# Nineteen Replacements at a Nanobody Interface: What Suits the Smr Domain Surface?

The target is a Smr domain-containing protein from Mycoplasma, possibly one domain of a longer chain: MRKLDLHGLTESEAIGKIQMALYSFEQNYDDEIEIITGFGSGRLKAVLEDELYRSGFRWHHRNGNKGSYIITK

The binder is a nanobody, numbered sequentially along the chain shown: QVQLVETGGGLVQPGGSLRLSCAASGFTFSSEFMGWARQVPGKGLEWVSYISPGGFAAYQDSVKGRFTISRDNAKSTVYLQMNSLKPEDTAVYYCATVDPFDTSPSGGHSWGQGTQVTVSS

In silico complex, binder last:
Amino acid sequence: MRKLDLHGLTESEAIGKIQMALYSFEQNYDDEIEIITGFGSGRLKAVLEDELYRSGFRWHHRNGNKGSYIITK
Amino acid sequence: QVQLVETGGGLVQPGGSLRLSCAASGFTFSSEFMGWARQVPGKGLEWVSYISPGGFAAYQDSVKGRFTISRDNAKSTVYLQMNSLKPEDTAVYYCATVDPFDTSPSGGHSWGQGTQVTVSS
Repeated sequence: MRKLDLHGLTESEAIGKIQMALYSFEQNYDDEIEIITGFGSGRLKAVLEDELYRSGFRWHHRNGNKGSYIITK
Repeated sequence: QVQLVETGGGLVQPGGSLRLSCAASGFTFSSEFMGWARQVPGKGLEWVSYISPGGFAAYQDSVKGRFTISRDNAKSTVYLQMNSLKPEDTAVYYCATVDPFDTSPSGGHSWGQGTQVTVSS
């Protein structure tokens, strides 16, 4: 399972990486990916959840960790 | 073997424009995420822009609205159109293959030799 860890990125950089990772996920054979948003940025989480909703991907938090998104098709 | 060759750098006045080109070979270009990074004097390496195989682009905040990344898959070439250039854009610009899941500045990328862009009065 491929993992995108957004810690240490600026918000703009993180948004770009989210968009690229979801594009790649749509185009390949992976069954799932993880995106780790970290804590403290509600906007980044909102952007990610909106992108996931619009793309039709399903998701849940890893073991209740609200900073971790497990994403499936 | 992967080869990336950047061209189009130079000296330009503030407010000017340059177009960088990156000729790629040795891999399936149309399947790869591509990008531009820059080595700013005293600041290390920072990403500038990414482009997906299908043409979706992302930009660093400081260049958004001024720079445009594009690709021509038939020519195996990536472009960076740089408008409204500022002295802080002075850097060596590198073309790279990009792993969308690798957030380290140098991890998993293949890089060209770079092209110098200097923005000065």

Nobody has measured binding here: the structures and the effects of each replacement are both the output of a structure prediction model.

The target site combines a helical face (Ser12 to Gln27) with neighboring strand and loop residues (Met1 to Asp5, and Ile33). Met20, Ala21 and Tyr23 offer apolar or aromatic surface; Arg2, Lys3 and Lys17 bring positive charge. In the starting model, binder residues Phe33, Tyr50 and Phe56 rest on the helix around Met20 and Tyr23. In CDR3, Phe101 reaches Arg2, Leu4, Ala21 and Ile33, while Asp99 forms a salt bridge with Arg2. Each mutant below is compared with the reference, the best design so far.

## 1. Ala58Val

Binder residue 58, in CDR2, lies near target residues Gly16 and Met20. What happens if its small side chain grows?

The mutant is computed to be favorable, and Val58 joins the reference. Ala58 makes only marginal contact with Gly16 and Met20, whereas Val58 packs against Gln19 and Met20. The larger apolar side chain probably covers this patch better.

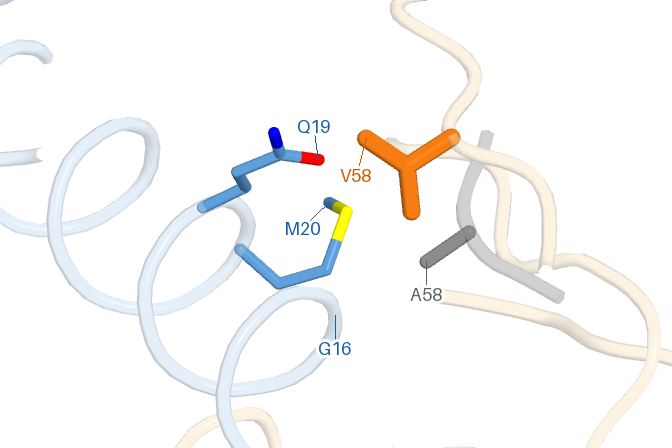
Ala58Val beside target residues Gly16, Gln19 and Met20, with the old side chain gray, the new one orange and the target blue. These views use one predicted model apiece and draw its polar contacts as dashes; a bond that most other predictions lack is treated as absent in the text.

## 2. Phe101Leu

Phe101 of CDR3 touches Arg2, Leu4, Ala21 and Ile33 of the target. Can leucine, also apolar, take its place?

This mutant comes out far behind in the prediction, so Phe101 stays. The model gives no reliable placement for Leu101, so its contacts cannot be compared. A likely reason is that leucine is smaller and lacks the aromatic ring that spans these residues.

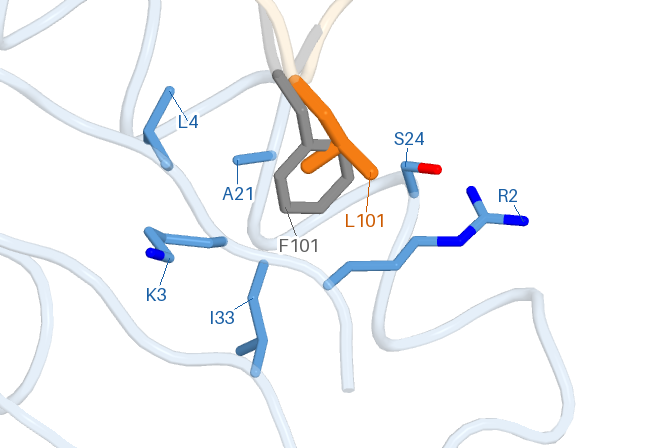
Phe101Leu beside target residues Arg2, Lys3, Leu4, Ala21, Ser24 and Ile33.

## 3. Tyr50Trp/Pro100Asn

Tyr50 packs on Gly16 and Met20, and Pro100 also meets Met20. How does the interface respond to a larger aromatic at 50 and a polar side chain at 100?

The pair is computed to be strongly unfavorable, and the reference is unchanged. Neither new residue is placed with confidence. Asparagine's polarity may suit Met20 poorly, but the two replacements arrive together, so the loss cannot be assigned to either.

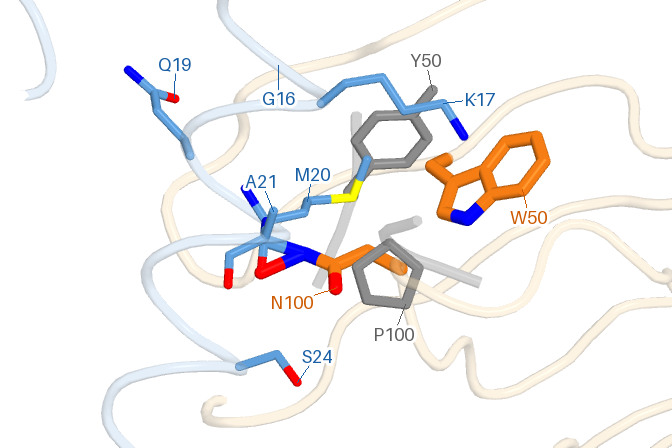
Tyr50Trp and Pro100Asn beside target residues Gly16, Lys17, Gln19, Met20, Ala21 and Ser24.

## 4. Pro100Val

Does position 100 accept a different apolar side chain, valine, against Met20?

The mutant comes out behind in the prediction, by a plain margin, and Pro100 is kept. The contacts do not explain this: Val100 still packs on Met20 and adds Ala21, while the binder's Tyr50 gains Lys17. One possibility is that the loop misses proline's rigidity.

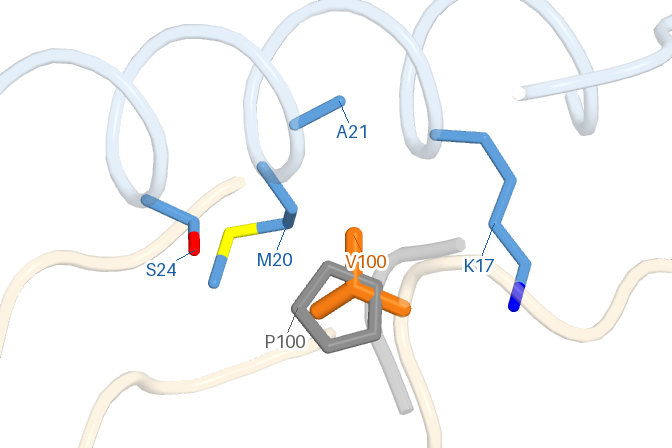
Pro100Val beside target residues Lys17, Met20, Ala21 and Ser24.

## 5. Phe33Trp

Phe33 of CDR1 packs on Met20, Tyr23 and Ser24 of the target. What does the larger ring system of tryptophan do there?

It comes out ahead in the prediction, and Trp33 enters the reference beside Val58. Trp33 keeps Met20 and Tyr23 and makes a hydrogen bond to Ser24; the binder's Val98 also gains Met20. In exchange, Ser52 loses a hydrogen bond to Tyr23, and Val58 loses Met20 but keeps Gln19. The broader aromatic surface plausibly outweighs those losses.

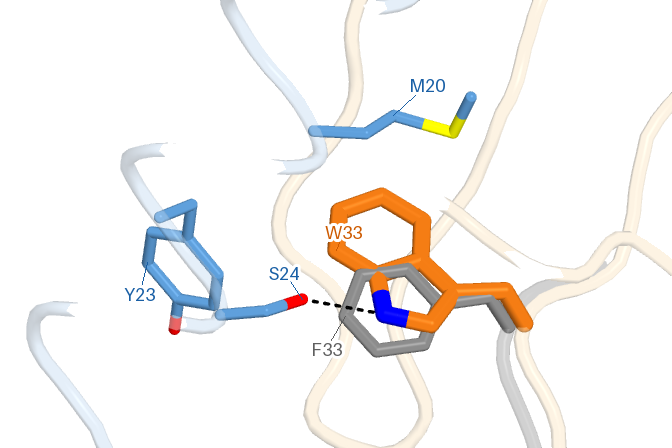
Phe33Trp beside target residues Met20, Tyr23 and Ser24.

## 6. Val58Thr

Threonine is close to valine in size but carries a hydroxyl. Can it replace Val58 next to Gln19?

The replacement is computed to be highly unfavorable, so Val58 remains. Thr58 has only slight contact with Gln19, and two hydrogen bonds elsewhere disappear: Trp33 to Ser24 and Trp47 to Ser12. Since size barely changes, the added polarity is the likelier problem.

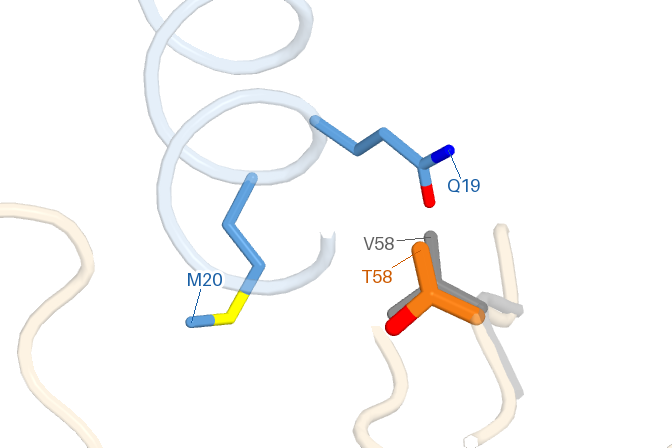
Val58Thr beside target residues Gln19 and Met20.

## 7. Trp33Phe/Val58Leu/Asp102Ser

This mutant returns residue 33 to phenylalanine, enlarges residue 58 and removes the charge at 102. Where does the combination land?

Far behind the reference in the prediction; none of the three is adopted. Phe33 packs on Met20, Tyr23 and Ser24 but lacks tryptophan's hydrogen bond to Ser24. Leu58 touches Gly16, Gln19 and Met20, more than Val58 does, and the backbone of residue 102 still hydrogen-bonds to Lys17. Framework residue Trp47, however, loses its contacts with Ser12. The separate contributions cannot be untangled.

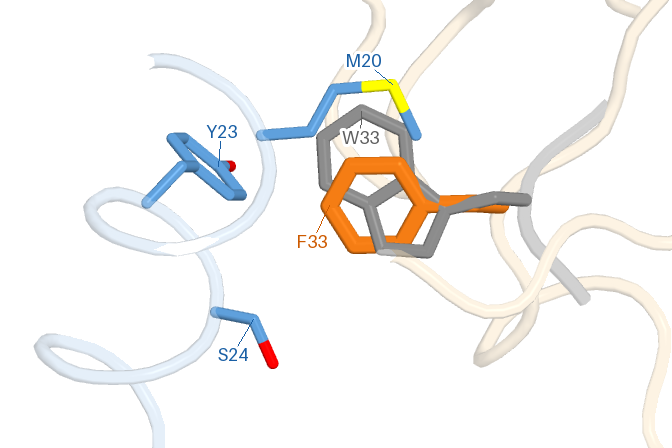
Trp33Phe beside target residues Met20, Tyr23 and Ser24.

## 8. Tyr50Leu

With Tyr50 replaced alone, can an apolar but non-aromatic side chain serve against Gly16 and Met20?

The mutant is computed to be very unfavorable, and Tyr50 stays. Leu50 has no dependable position in the model, so there are no new contacts to weigh. The loss fits a need for tyrosine's aromatic ring, which leucine cannot supply.

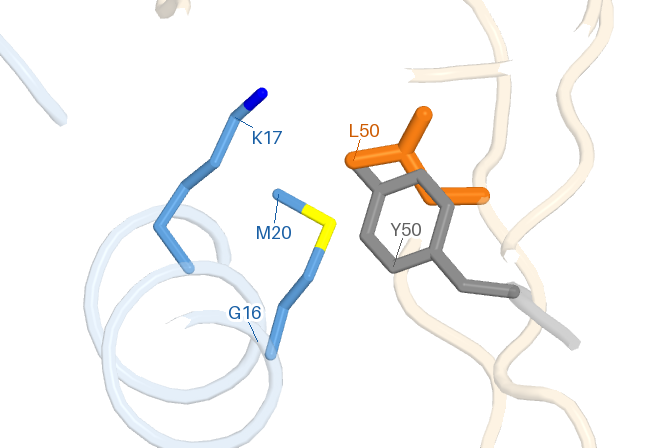
Tyr50Leu beside target residues Gly16, Lys17 and Met20.

## 9. Pro100Met

Methionine is long, flexible and apolar. Does it make better use of the surface around Met20 than Pro100?

In the prediction it falls far behind, and Pro100 is retained. Met100 actually touches more of the target, adding Ala21 and Ser24 to Met20. Around it, though, Trp33 loses its hydrogen bond to Ser24, Asp99 loses its salt bridge with Arg2, and Phe101 trades Ala21 for Lys3. The longer side chain probably disturbs its neighbors.

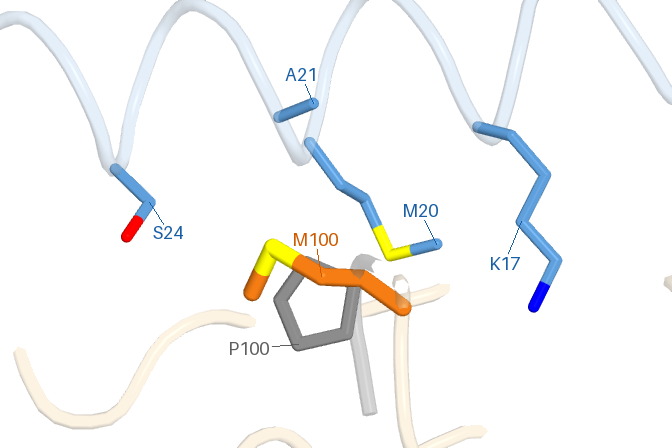
Pro100Met beside target residues Lys17, Met20, Ala21 and Ser24.

## 10. Tyr50Arg

What if residue 50 carries a long, positively charged side chain?

The mutant is computed to be far less favorable than the reference, which keeps Tyr50. Arg50 is not confidently positioned. Tyrosine packs on Gly16 and Met20, and a charged side chain without an aromatic ring is likely a poor substitute on that largely apolar patch.

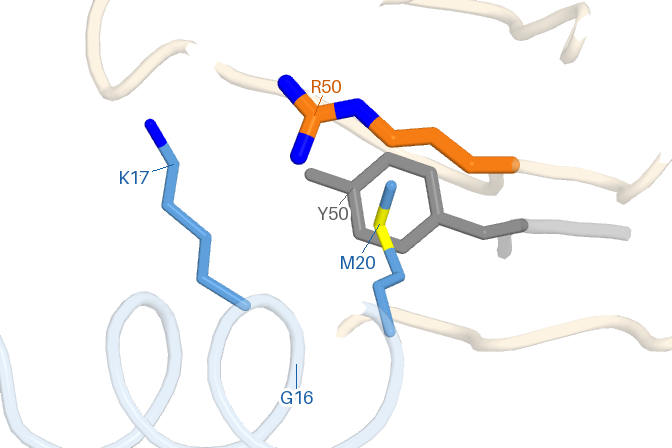
Tyr50Arg beside target residues Gly16, Lys17 and Met20.

## 11. Tyr50Asp/Phe56Leu

Here a negative charge replaces Tyr50 while Phe56, which packs on the target's Tyr23, becomes leucine. Can the CDR2 surface absorb both?

The prediction puts this mutant far behind, and both original residues stay. Neither Asp50 nor Leu56 has a trustworthy pose. Both replacements remove an aromatic ring from the interface, a plausible cause, but their shares of the loss remain unknown.

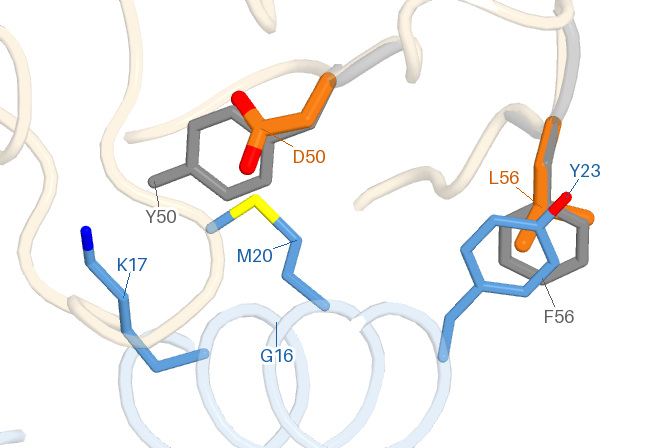
Tyr50Asp and Phe56Leu, with the mutant laid onto the earlier design's pose, beside target residues Gly16, Lys17, Met20 and Tyr23.

## 12. Phe56Ile

Taken alone, does Phe56 need its ring, or will a branched apolar side chain do against Tyr23?

Isoleucine is computed to be strongly unfavorable, so Phe56 is kept. Ile56 still packs on Tyr23, yet Trp33 loses its hydrogen bond to Ser24. The retained contact hides a change in kind: an aromatic ring probably suits Tyr23 better than an aliphatic side chain.

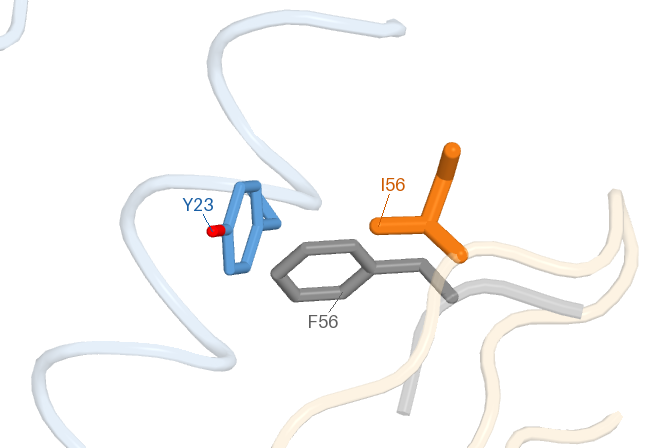
Phe56Ile beside target residue Tyr23.

## 13. Gly54Asp/Thr103Asn

Gly54 of CDR2 has no steady contact with the target, while the side chain of Thr103 in CDR3 hydrogen-bonds to the backbone of Asp5. What do two more polar side chains bring?

The pair comes out ahead in the prediction, and both replacements are carried forward. Asp54 hydrogen-bonds to Tyr23 and packs on it. Asn103 keeps the hydrogen bond to the backbone of Asp5 but gives up Thr103's packing on Asp5, Leu9 and Lys17. The new contact at Tyr23 is a likely contributor, though the two effects are not separated.

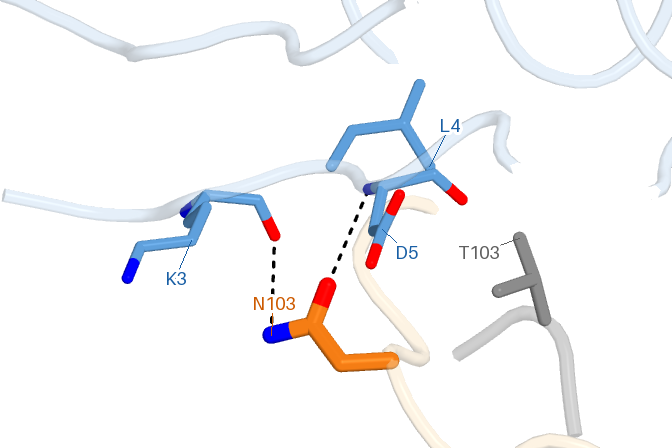
Thr103Asn, with the old binder laid onto the new pose, beside target residues Lys3, Leu4 and Asp5.

## 14. Asp99Asn/Ser104Asp/His109Lys

Asp99 holds a salt bridge with Arg2. Can that charge be given up at 99 if another appears at 104, with a lysine added at 109?

The mutant is computed to be favorable, and all three replacements join the reference. Asp104 now forms the salt bridge with Arg2, while the backbone of Asn99 keeps its hydrogen bond to Lys17. Phe101 gains Lys3, and Asp102 gains Leu4 and a backbone-to-backbone hydrogen bond with Lys3. Lys109, like His109, has no steady contact. Keeping a negative charge near Arg2 probably matters, but no replacement is tested alone.

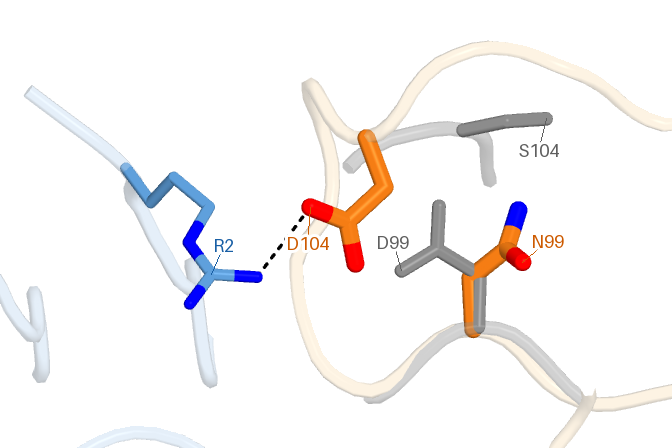
Asp99Asn and Ser104Asp beside target residue Arg2.

## 15. Phe56Leu/Asp102Ser

In the new reference, Asp102 packs on Leu4 and its side chain hydrogen-bonds to the backbone of Asp5. What follows when it becomes serine and Phe56 becomes leucine?

A large loss is predicted, and the reference stands. Neither new side chain is placed reliably. Serine is shorter and uncharged, so it may not replace aspartate's contacts, but the loss of Phe56's ring could equally contribute.

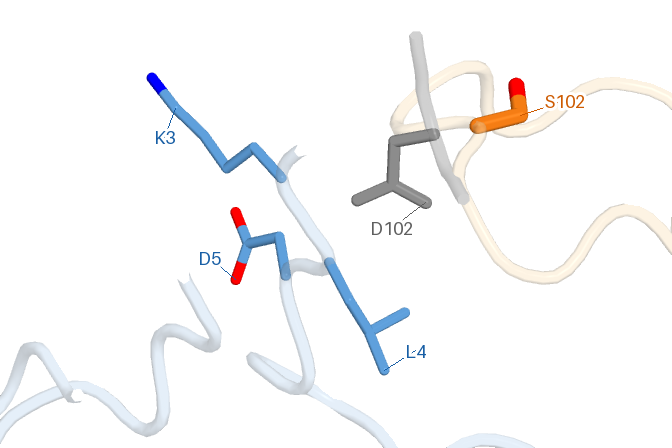
Asp102Ser beside target residues Lys3, Leu4 and Asp5.

## 16. Pro100Arg

Pro100 now packs on both Met20 and Ser24. Does a long, charged side chain work at this position?

It comes out far behind in the prediction, leaving Pro100 in place. Arg100 keeps Met20 and hydrogen-bonds to Ser24, but it brings a positive charge close to the target's Arg2, and the salt bridge between Asp104 and Arg2 is lost. Repulsion between like charges is a reasonable explanation.

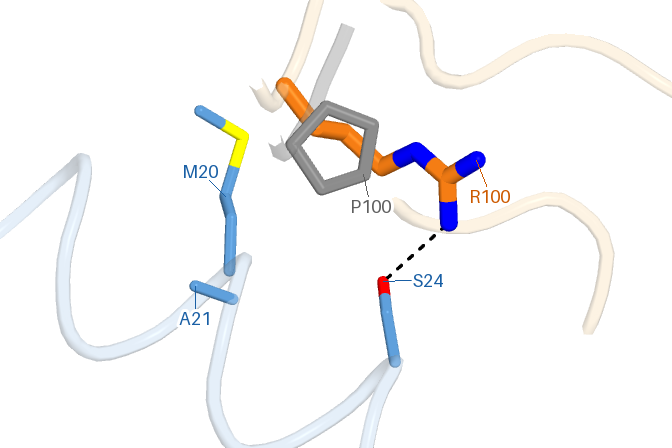
Pro100Arg beside target residues Met20, Ala21 and Ser24.

## 17. Ser52Thr/Phe56Ile/Asp104Gly

Ser52 and Phe56 both pack on Tyr23, and Asp104 pairs with Arg2. What if all three change?

The mutant is computed to be deeply unfavorable, and nothing is carried forward. None of the new residues has a confident placement. Glycine certainly cannot form Asp104's salt bridge, but how much that costs, relative to the two CDR2 replacements, is unresolved.

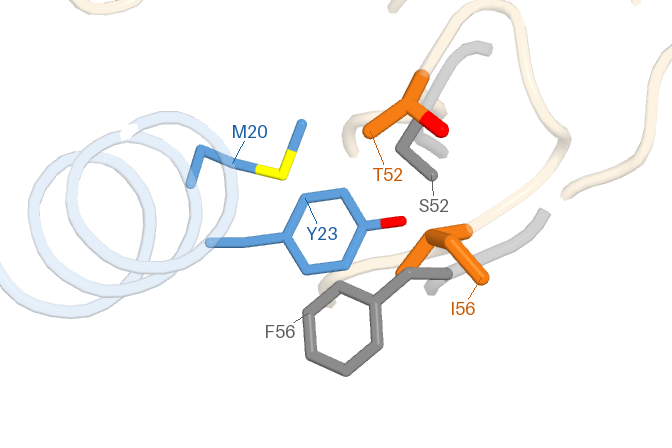
Phe56Ile and Ser52Thr beside target residues Met20 and Tyr23.

## 18. Tyr50Thr/Val58Ala/Asn99Tyr

This mutant shrinks two CDR2 side chains and puts an aromatic at 99, where the backbone hydrogen-bonds to Lys17. Does the exchange pay?

The prediction places it far behind, so the reference is unchanged. The model is unsure of all three new residues. Less side-chain surface at 50 and 58 is a plausible handicap; the effect of Tyr99 cannot be read separately.

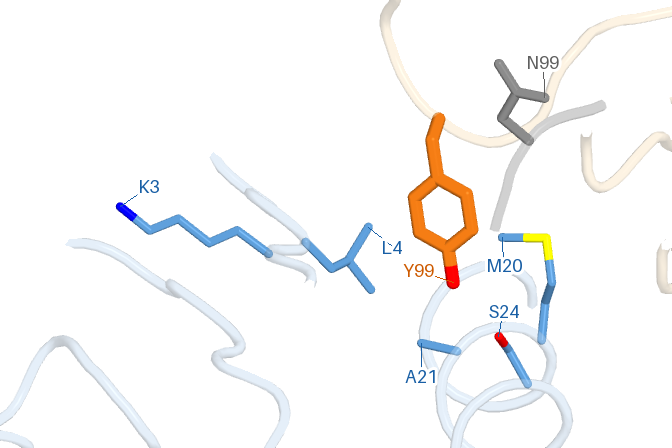
Asn99Tyr beside target residues Lys3, Leu4, Met20, Ala21 and Ser24.

## 19. Trp33Ile

Trp33 packs on Met20 and Tyr23. Is an aliphatic side chain enough at this position?

Isoleucine is computed to be markedly unfavorable, and Trp33 stays. Ile33 keeps Met20 but not Tyr23. Ser52 and Phe56 gain Met20 and Pro100 gains Ala21, while Val98 loses Met20, Pro100 loses Ser24 and the backbone of Asn99 loses Lys17. The smaller, non-aromatic side chain probably cannot cover both Met20 and Tyr23.

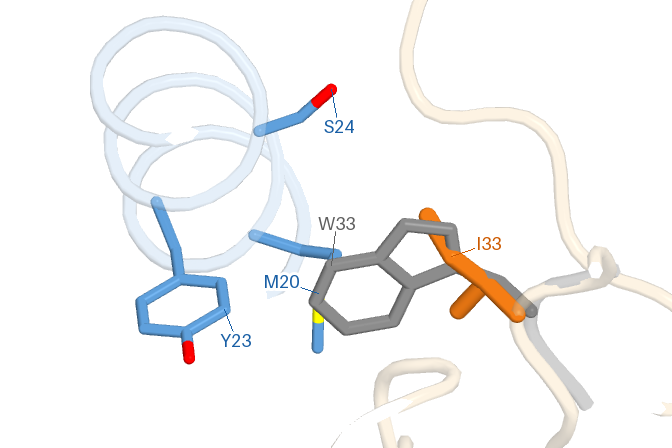
Trp33Ile beside target residues Met20, Tyr23 and Ser24.

## The best design and what the target wants

The best design overall is the Asp99Asn/Ser104Asp/His109Lys mutant, which also carries Ala58Val, Phe33Trp, Gly54Asp and Thr103Asn. It is predicted to be far ahead of the starting design: QVQLVETGGGLVQPGGSLRLSCAASGFTFSSEWMGWARQVPGKGLEWVSYISPDGFAVYQDSVKGRFTISRDNAKSTVYLQMNSLKPEDTAVYYCATVNPFDNDPSGGKSWGQGTQVTVSS

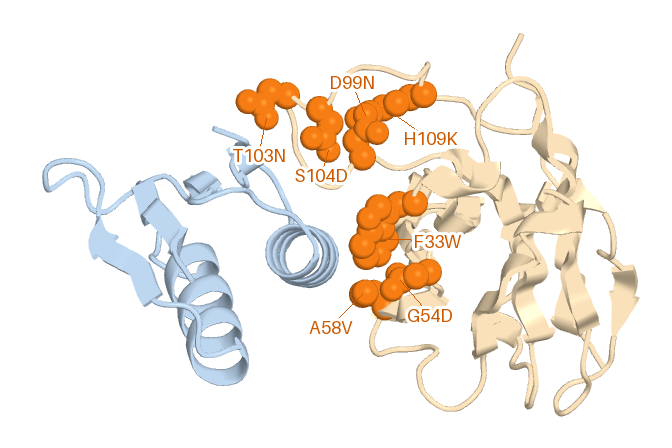
The whole final complex, with the target pale blue, the binder pale orange and the side chains that differ from the start shown as orange spheres.

The predictions favor aromatic side chains over the helix. Tryptophan is preferred at 33, over Met20 and Tyr23; tyrosine at 50, over Gly16 and Met20; and phenylalanine at 56, against Tyr23. Phe101 fills a similar role toward Arg2, Lys3, Ala21 and Ile33. Aliphatic replacements tested alone at these positions all lose heavily, even when some contact survives.

Position 58 favors a compact apolar side chain: valine improves on alanine, and threonine is much worse. Leucine there is tested only in company, so it remains open. Position 100 favors proline. Valine, methionine and arginine all fall behind despite keeping Met20, a warning that more contacts need not mean a better prediction.

Around the target's Arg2, a negative charge looks useful, now from Asp104, and added positive charge is best avoided. Asp54 toward Tyr23, Asn103 near the first strand and Asp102 near Leu4 and Asp5 are promising polar contacts, but their individual value is unproven because their replacements were always combined with others.